The target is a DUF1844 domain-containing protein from an unclassified Candidatus Omnitrophota organism, possibly just one domain of it.

Target sequence: MEEEKKNFVPPEPDFTFFVTTLSLQASIALGQIANPATSKTEIDLVQAKFLIDTLGMLQDKTKGNLNDGEYKLLENLLYDLRSIYLSKEKGEKK

The binder is a nanobody, with starting sequence: QVQLVESGGGLVQAEGSLRLSCLVSGDISYYFYIGWYRQAPGKQREFVARIYILDVINYADSVRGRFTISKDNSKKTLYLQMGSLQPEDTAVYYCRLLSSGSYWGQGTQVTVSS

In silico complex, binder last:
């Protein structure tokens, strides 16, 4: 019964975990990951744009306050997601 | 700094199987995904399979049901089990890691003959 409580220390919430979970949600909305509820890959560009714009807002709000790893990760996430968004916006998927 | 080294490519007959490996060295903390891409001669590099954070997996439609991506964290190795191989699967296969860096391996050739 007591086996985990003494040795378990939950991780501190951090910026990296937060932005990667948002990026996962954006990837679902971009049809890159199947929706767990439907088991289908579906595209919702309105939601995808909102999530990507949210990450961009976080980049702006955190300017000058991220360590190098956090900054580079967020930059890579935005680049990757925006590239996929533009591809889907051109109507390559019906 | 991260390095990715692919192995396991080769020549195989159609309907055959191969298993690719990607050995990861360096710090892979805070990655978003690790996966496989491929590039056939004269074509753009294309997505094959990815494992995202929280072990969420996705496959390209062209390989779904035939390929299986997996990883062994203790060996720092990503795998791609390829079954029911067809000549159109012929390509250089690349391992990719997206983290605080965007890393690619040098690739391993897979050639599927009829």
């Amino acid at each position: 019964m007591e086996e985990e409580k003494k040795n378990f220390v939950p991780p501190e919430p951090d910026f990296t975990f937060f932005v990667t979970t948002l990026s996962l949600q954006a990837s679902i909305a971009l049809g890159q990951i199947a929706n767990p509820a439907t088991s289908k890959t579906e595209i919702d560009l309105v939601q995808a744009k909102f999530l990507i714009d949210t990450l961009g807002m976080l980049q702006d709000k955190t300017k000058g306050n991220l360590n190098d790893g956090e900054y580079k990760l967020l930059e890579n996430l935005l680049y990757d997601l925006r590239s996929i968004y533009l591809s889907k916006e051109k109507g390559e998927k019906k | 700094q991260v390095q990715l080294v692919e192995s396991g490519g080769g020549l195989v007959q159609a309907e055959g199987s191969l298993r690719l490996s990607c050995l990861v060295s360096g710090d892979i903390s805070y990655y978003f995904y690790i996966g496989w891409y491929r590039q056939a001669p004269g074509k753009q590099r294309e997505f094959v399979a990815r494992i995202y954070i929280l072990d969420v997996i996705n496959y390209a439609d062209s390989v779904r049901g035939r390929f299986t991506i997996s990883k062994d964290n203790s060996k720092k190795t990503l795998y791609l089990q390829m079954g029911s191989l067809q000549p159109e699967d012929t390509a250089v296969y690349y391992c990719r890691l997206l983290s605080s860096g965007s890393y690619w391996g040098q690739g391993t050739q897979v050639t599927v003959s009829s």

The site is mostly helical. Target residues Thr16 to Leu24 and the loop residues Gln32 and Ile33 form one side, and Gly69 to Asp80 form the other. The nanobody's CDR2 meets the first side and CDR3 the second, while CDR1 bridges them, with binder Phe32 against target Thr20, Ser23, Leu24 and Leu77. Numbering is sequential along each chain, not by an antibody scheme.

All structures and binding effects here are computed, not measured. Each round changes the baseline, the best design so far.

Round 1 is I53S+L54E+G101A. In CDR2, Ile53 rests on target Thr20 and Leu54 grazes target Leu24; in CDR3, Gly101 brushes target Asn76. With these installed, the binder is predicted to be far inferior. No reliable bound structure emerges. Losing two hydrophobic side chains may contribute, but the three changes cannot be separated.

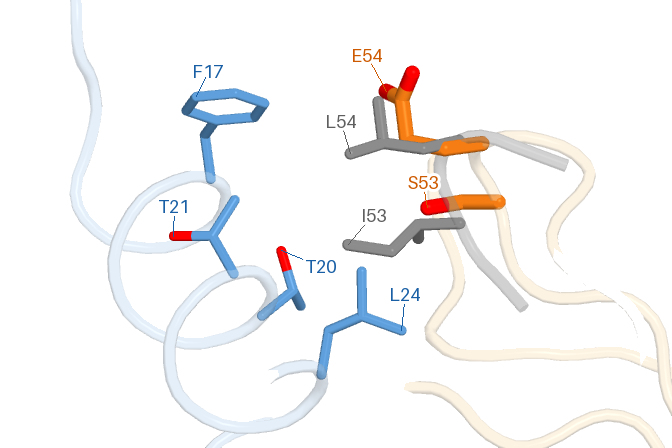
I53S and L54E overlaid on the earlier pose near target Phe17, Thr20, Thr21 and Leu24, with old side chains gray, new ones orange and target residues blue. In every panel, a dashed line is a polar contact in that particular model; a bond that most other predictions lack is treated as absent in the text.

Round 2 is S29T+L54R. Ser29 in CDR1 has no lasting target contact, and Leu54 only skims target Leu24. In the model, the pair seems to help binding and becomes the baseline. Thr29 stays uninvolved, whereas Arg54 lies against target Phe17 and Leu24 and hydrogen-bonds to Thr20 and Thr21, though binder Val56 leaves Leu24. Arginine's long stem and polar tip probably suit this mixed surface.

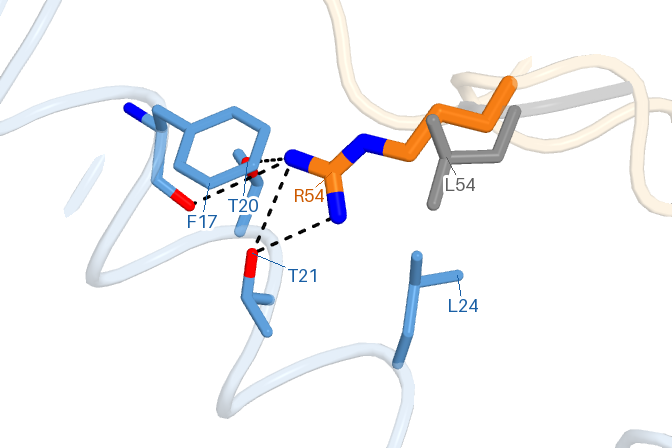
L54R beside target Phe17, Thr20, Thr21 and Leu24.

Round 3 is I53V alone, with Ile53 now sitting against target Leu24. Binding is expected to increase, and the change is kept. Val53 holds the same contact, and binder Tyr30 gains a hydrogen bond to target Asn67. The smaller side chain may let the loops settle, but the local contacts do not explain the gain.

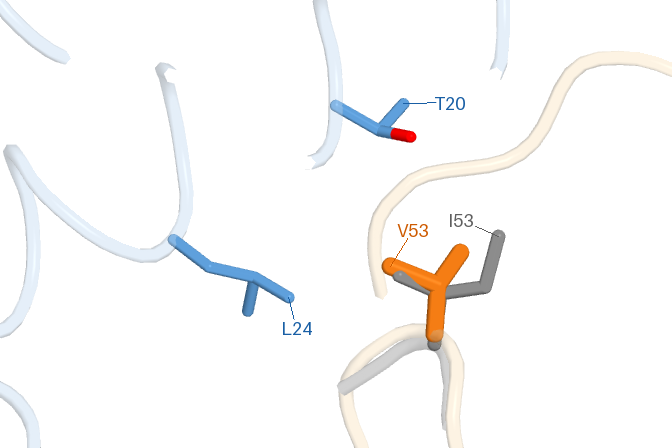
I53V beside target Thr20 and Leu24.

Round 4 is S99A+S102Y, both in CDR3. Ser99 hydrogen-bonds through its backbone to target Asn76, which Ser102 just brushes. Predicted affinity is lost, so the baseline stands. Ala99 retains the backbone bond, Tyr102 only grazes target Asn76 and Asp80, and binder Leu98 gains contact with Asn76. Nothing here clearly accounts for the drop.

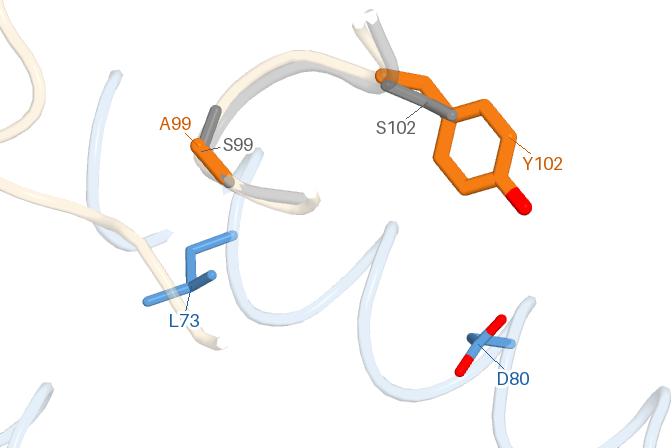
S99A and S102Y near target Leu73 and Asp80.

Round 5 is Y33K+S102Y. Tyr33 in CDR1 hydrogen-bonds to target Asp80, and Ser102 lightly meets target Asn76. This variant is predicted to be an equivalent binder and is not adopted. Lys33 forms a salt bridge with Asp80, while Tyr102 leans on target Asn76 and Tyr79 and bonds to the Asn76 backbone. However, binder Arg96 loses its salt bridge to Asp80 and binder Arg50 its bond to target Gln32, so gains and losses may cancel.

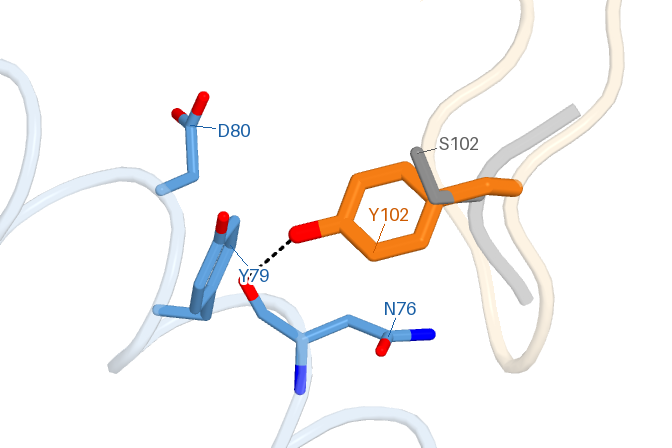
S102Y beside target Asn76, Tyr79 and Asp80.

Round 6 is Y31F+Y33K+S99A. Tyr31 in CDR1 skims target Thr20 and Leu73, Tyr33 bonds to Asp80, and the Ser99 backbone bonds to Asn76. The trio seems to help modelled binding, and all three carry forward. Phe31 grazes Thr20, Ala99 keeps its bond, and Lys33 pairs with Asp80, this time without displacing binder Arg96. Binder Tyr52 gains target Ser27, Leu98 gains Asn76, and Ser100 bonds to the Gly69 backbone, while the Arg50 bond to Gln32 goes. The extra charge pair may help, though no change is isolated.

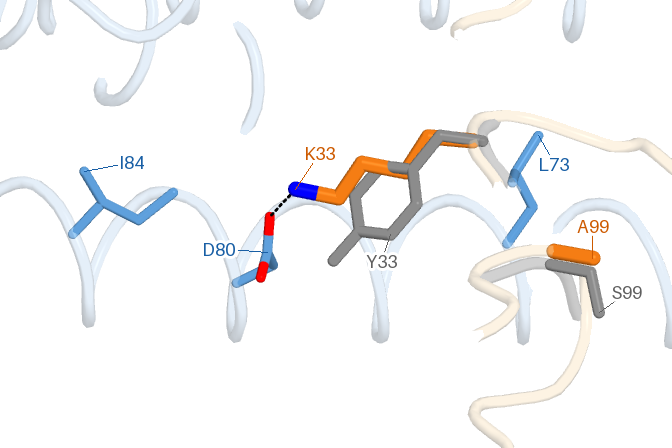
S99A and Y33K near target Leu73, Asp80 and Ile84.

Round 7 is K33S+L98R. Lys33 holds its salt bridge to target Asp80, and Leu98 in CDR3 rests on target Asn76 and Asp80. Binding is expected to decrease sharply, and the model cannot place the binder with confidence. Serine cannot replace the salt bridge, and arginine may fit poorly in leucine's space against the helix.

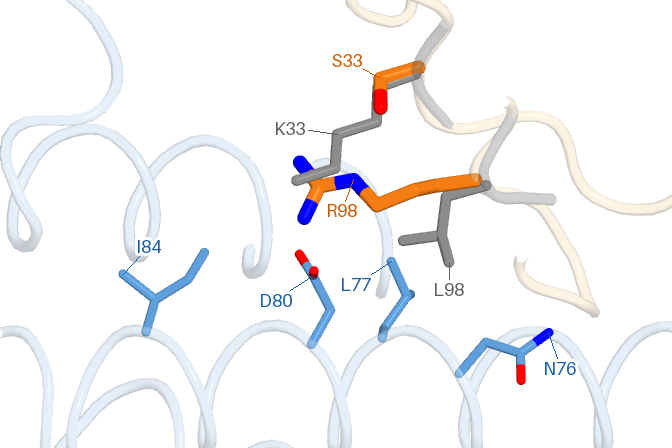
L98R and K33S overlaid on the earlier pose near target Asn76, Leu77, Asp80 and Ile84.

Round 8 is N58R+S102G. Asn58 in CDR2 bonds to the backbone of target Gln32, and Ser102 brushes target Asn76. Much of the predicted affinity is lost, with no trustworthy binding position. Arginine may be too long beside the target loop, or glycine may loosen CDR3.

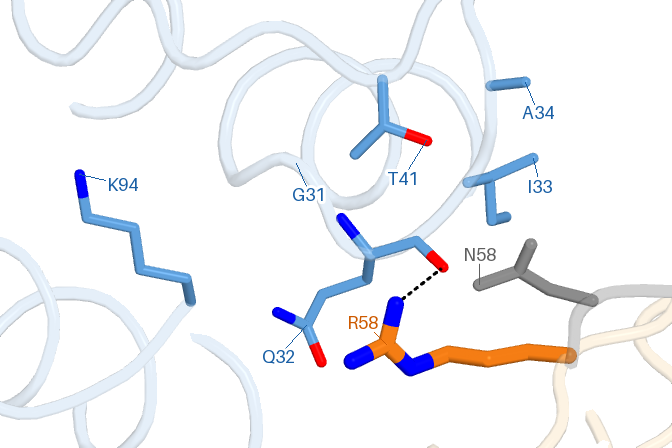
N58R near target Gly31, Gln32, Ile33 and Ala34.

Round 9 is R54L+A99S, restoring two starting residues. Arg54 touches target Phe17 and bonds to Thr20 and Thr21; the Ala99 backbone bonds to target Asn76. The result is predicted to be an inferior binder. Leu54 only grazes Phe17 and Leu24, while Ser99 keeps the backbone bond. Binder Val53 shifts from Leu24 to Thr20, Val56 regains Leu24, and Ser100 loses its bond to target Gly69. Losing arginine's hydrogen bonds is a likely cost.

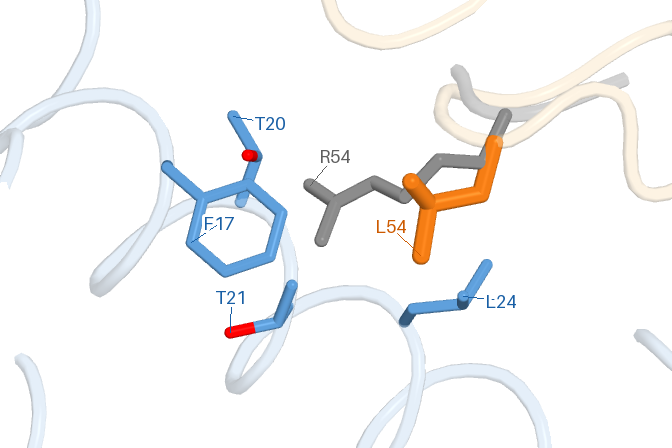
R54L beside target Phe17, Thr20, Thr21 and Leu24.

Round 10 is Y30L+Y52L+L98I. Tyr30 in CDR1 spans target Thr16, Gly69, Glu70 and Leu73 and bonds to Asn67. Tyr52 in CDR2 covers target Leu24, Ser27 and Ile33, and Leu98 meets Asn76 and Asp80. The set seems to hurt modelled binding badly, leaving the complex uncertain. All three replacements are hydrophobic, so ring size and side-chain shape probably matter beyond greasiness.

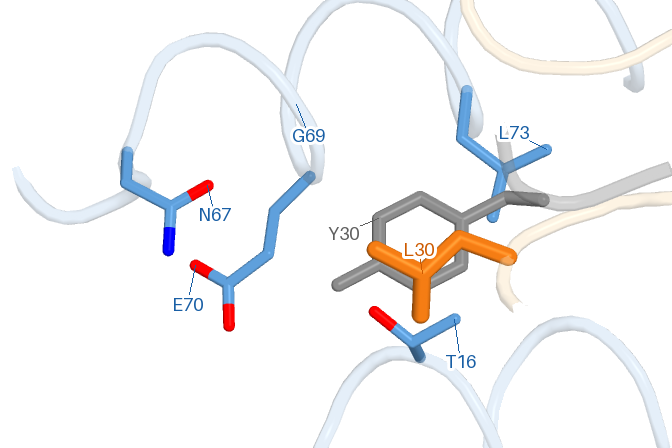
Y30L near target Thr16, Asn67, Gly69, Glu70 and Leu73.

Round 11 is N58S+S102Y. Asn58 bonds to the target Gln32 backbone, and Ser102 has only a glancing contact with target Asn76. Binding is expected to increase, making this the baseline. Ser58 preserves the bond, and Tyr102 lies on target Tyr79 and Asp80, hydrogen-bonding to the latter. Binder Leu98 reaches target Leu77, while Arg96 loses its salt bridge. The added helix coverage plausibly helps, but S102Y brought no gain in rounds 4 and 5, so context or N58S may matter.

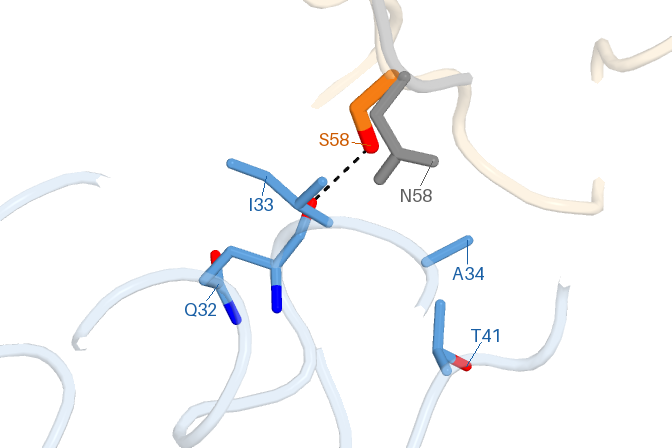
N58S near target Gln32, Ile33, Ala34 and Thr41.

Round 12 is R54E+Y59N, both in CDR2. Arg54 engages target Phe17, Thr20 and Thr21, and Tyr59 has no persistent contact. Predicted affinity is lost. Asn59 also stays off the target, and Glu54 merely brushes Phe17. The shorter, acidic side chain apparently cannot reproduce arginine's bonds to the threonines.

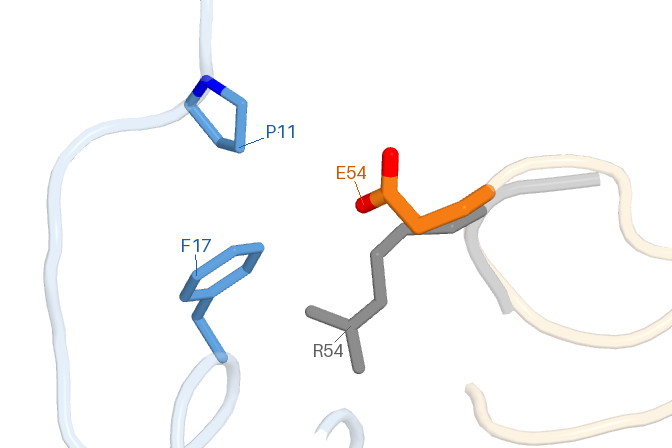
R54E near target Pro11 and Phe17, with the old binder overlaid on the new pose.

Round 13 is R54G+L98I. Arg54 holds the same three target residues, and Leu98 nestles against target Asn76, Leu77 and Asp80. The variant is predicted to be a far inferior binder. Gly54 makes no stable contact, and Ile98 keeps only Asp80. Binder Tyr102 lets go of Asp80 as Arg96 regains it. Weakening both sides of the site at once probably explains the large drop.

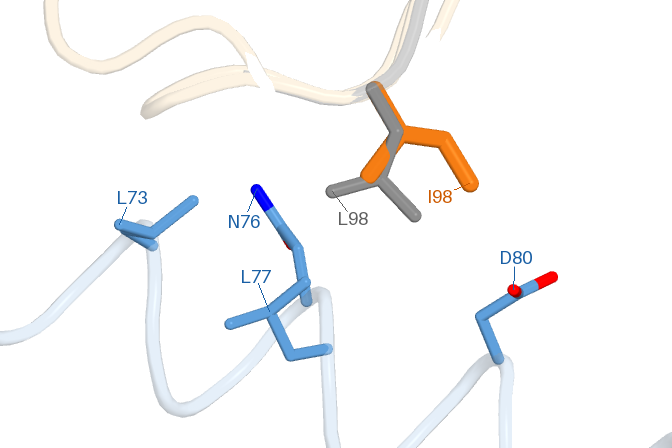
L98I beside target Leu73, Asn76, Leu77 and Asp80.

Round 14 is Y30V+F32N, both in CDR1. Tyr30 covers the patch around target Gly69 and Leu73, and Phe32 sits among target Thr20, Ser23, Leu24 and Leu77. The pair seems to hurt predicted binding severely, and no dependable complex is obtained. Removing both rings likely leaves gaps, with polar asparagine a poor partner for the leucines.

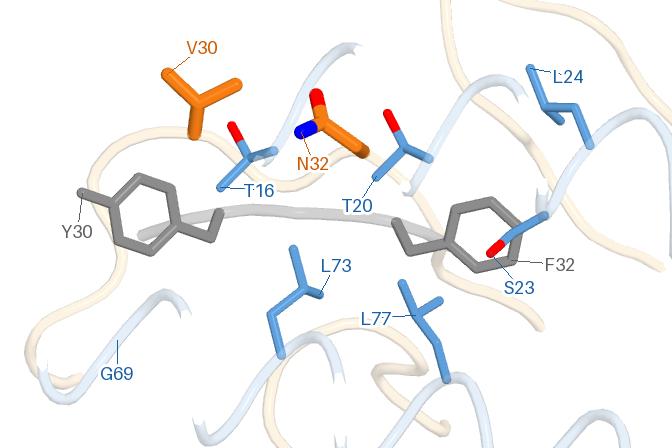
F32N and Y30V overlaid on the earlier pose near target Thr16, Thr20, Leu24, Leu73 and Leu77.

Round 15 is Y52T+G101D+Y102W. Tyr52 rests on target Leu24 and Ile33, Gly101 skims Asn76, and Tyr102 engages Tyr79 and Asp80. Binding is expected to decrease steeply, with the binder's placement unresolved. Threonine offers less hydrophobic surface, aspartate adds negative charge in the vicinity of Asp80, and tryptophan lacks the bonding hydroxyl; any could contribute.

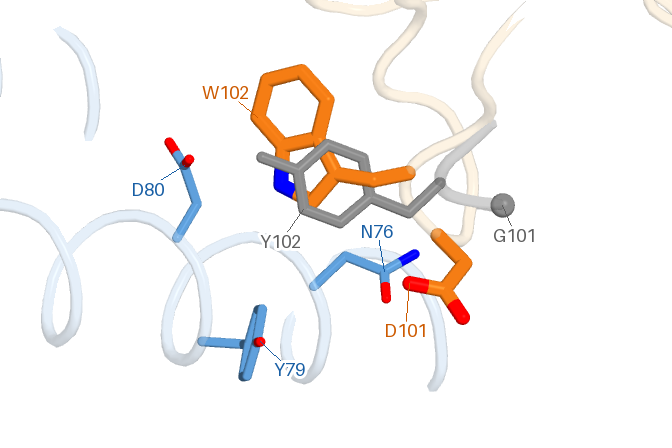
Y102W and G101D overlaid on the earlier pose near target Asn76, Tyr79 and Asp80.

Round 16 is Y30H+K33A. Tyr30 contacts target Thr16, Asn67, Gly69, Glu70 and Leu73, and Lys33 pairs with target Asp80. Predicted affinity is lost. His30 keeps Thr16, Gly69 and Leu73 and adds a bond to Thr16, but misses Asn67 and Glu70. Ala33 falls out of contact, and binder Tyr102 no longer lies against Asp80. Binder Arg96 resumes its salt bridge, apparently without making up for the shorter side chains.

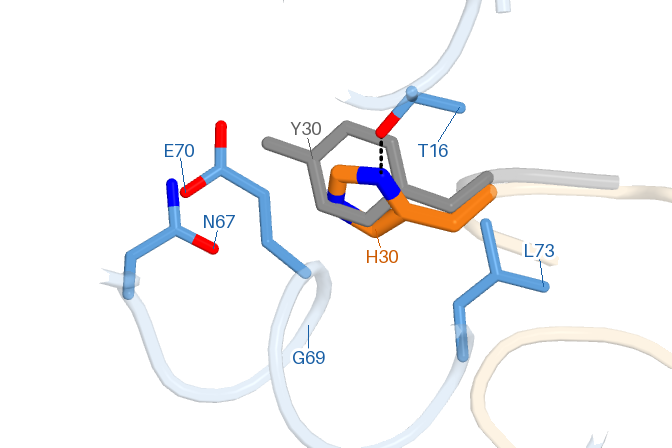
Y30H beside target Thr16, Asn67, Gly69, Glu70 and Leu73.

Round 17 is Y52F+Y102I. Tyr52 covers target Leu24 and Ile33, while Tyr102 lies on target Tyr79 and bonds to Asp80. The binder is predicted to be about equivalent, so the baseline stays. Phe52 keeps both contacts and adds target Ser27, suggesting that the ring matters more than the hydroxyl. Ile102 meets Asn76 and Tyr79 but not Asp80, and binder Ser100 loses its packing against Gly69. Restored links from binder Arg96 to Asp80 and Arg50 to target Gln32 may compensate.

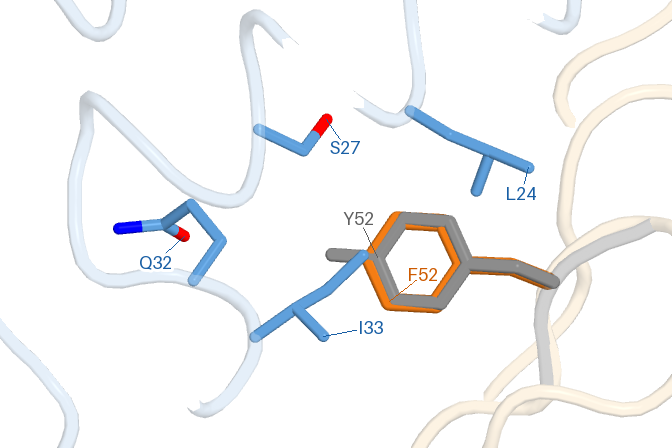
Y52F beside target Leu24, Ser27, Gln32 and Ile33.

Round 18 is Y52T+R54K+L98Y. Tyr52 meets target Leu24 and Ile33, Arg54 meets Phe17, Thr20 and Thr21, and Leu98 meets Asn76, Leu77 and Asp80. The combination seems to hurt modelled binding greatly and yields no convincing bound arrangement. The lost ring, lysine's more limited hydrogen bonding and crowding by Tyr98 are all possible causes.

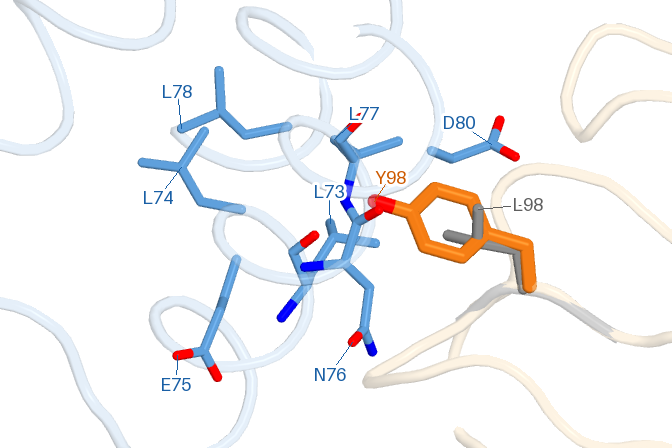
L98Y overlaid on the earlier pose near target Leu73, Asn76, Leu77 and Asp80.

Round 19 is R54Y alone, replacing the arginine that touches target Phe17 and bonds to Thr20 and Thr21. Binding is expected to decrease. Tyr54 lies against Phe17 and Leu24 but makes neither hydrogen bond. This single change suggests that packing alone cannot replace arginine's polar tip.

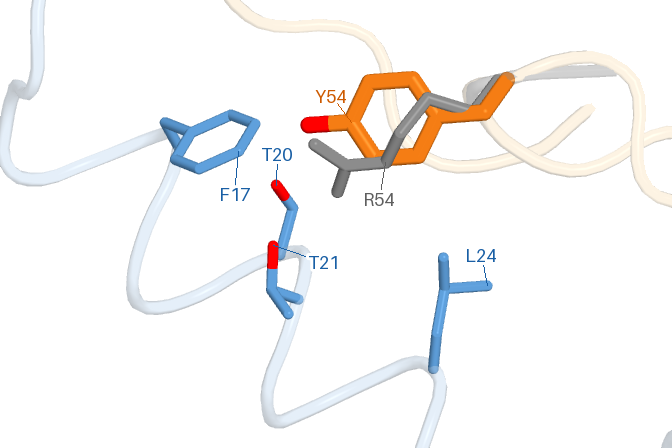
R54Y beside target Phe17, Thr20, Thr21 and Leu24.

The best design is the round 11 baseline, carrying S29T+Y31F+Y33K+I53V+L54R+N58S+S99A+S102Y. It has a confidently modelled interface and is predicted to bind far better than the start.

Final sequence: QVQLVESGGGLVQAEGSLRLSCLVSGDITYFFKIGWYRQAPGKQREFVARIYVRDVISYADSVRGRFTISKDNSKKTLYLQMGSLQPEDTAVYYCRLLASGYYWGQGTQVTVSS

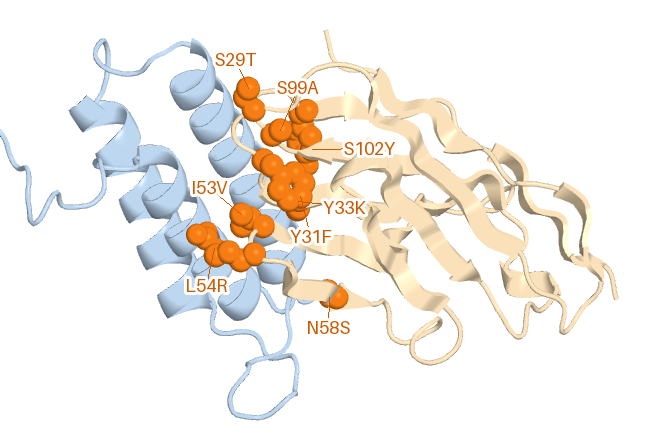
The whole final complex, with the target pale blue, the binder pale orange and side chains that differ from the start as orange spheres.

The predictions favor a binder that covers this target's hydrophobic patches with rings: Tyr30 over target Leu73 with a bond to Asn67, Phe32 between Leu24 and Leu77, and tyrosine or phenylalanine at 52 over Leu24 and Ile33. They favor arginine at 54 for target Phe17, Thr20 and Thr21, valine over isoleucine at 53, and a small polar residue at 58 for the Gln32 backbone. Along the opposite helix, they favor Leu98 against target Leu77, backbone bonds from binder 99 and 100 to Asn76, and a positive partner such as Lys33 for Asp80. Tyrosine at 102 can cover target Tyr79, though isoleucine does about as well alongside Phe52.

The predictions argue against shrinking the rings at 30, 32 and 52, replacing Arg54 or Leu98, trimming Lys33, or placing a long side chain at 58. Apart from I53V and R54Y, this evidence comes from combined changes, so the preferences at individual positions remain inferences.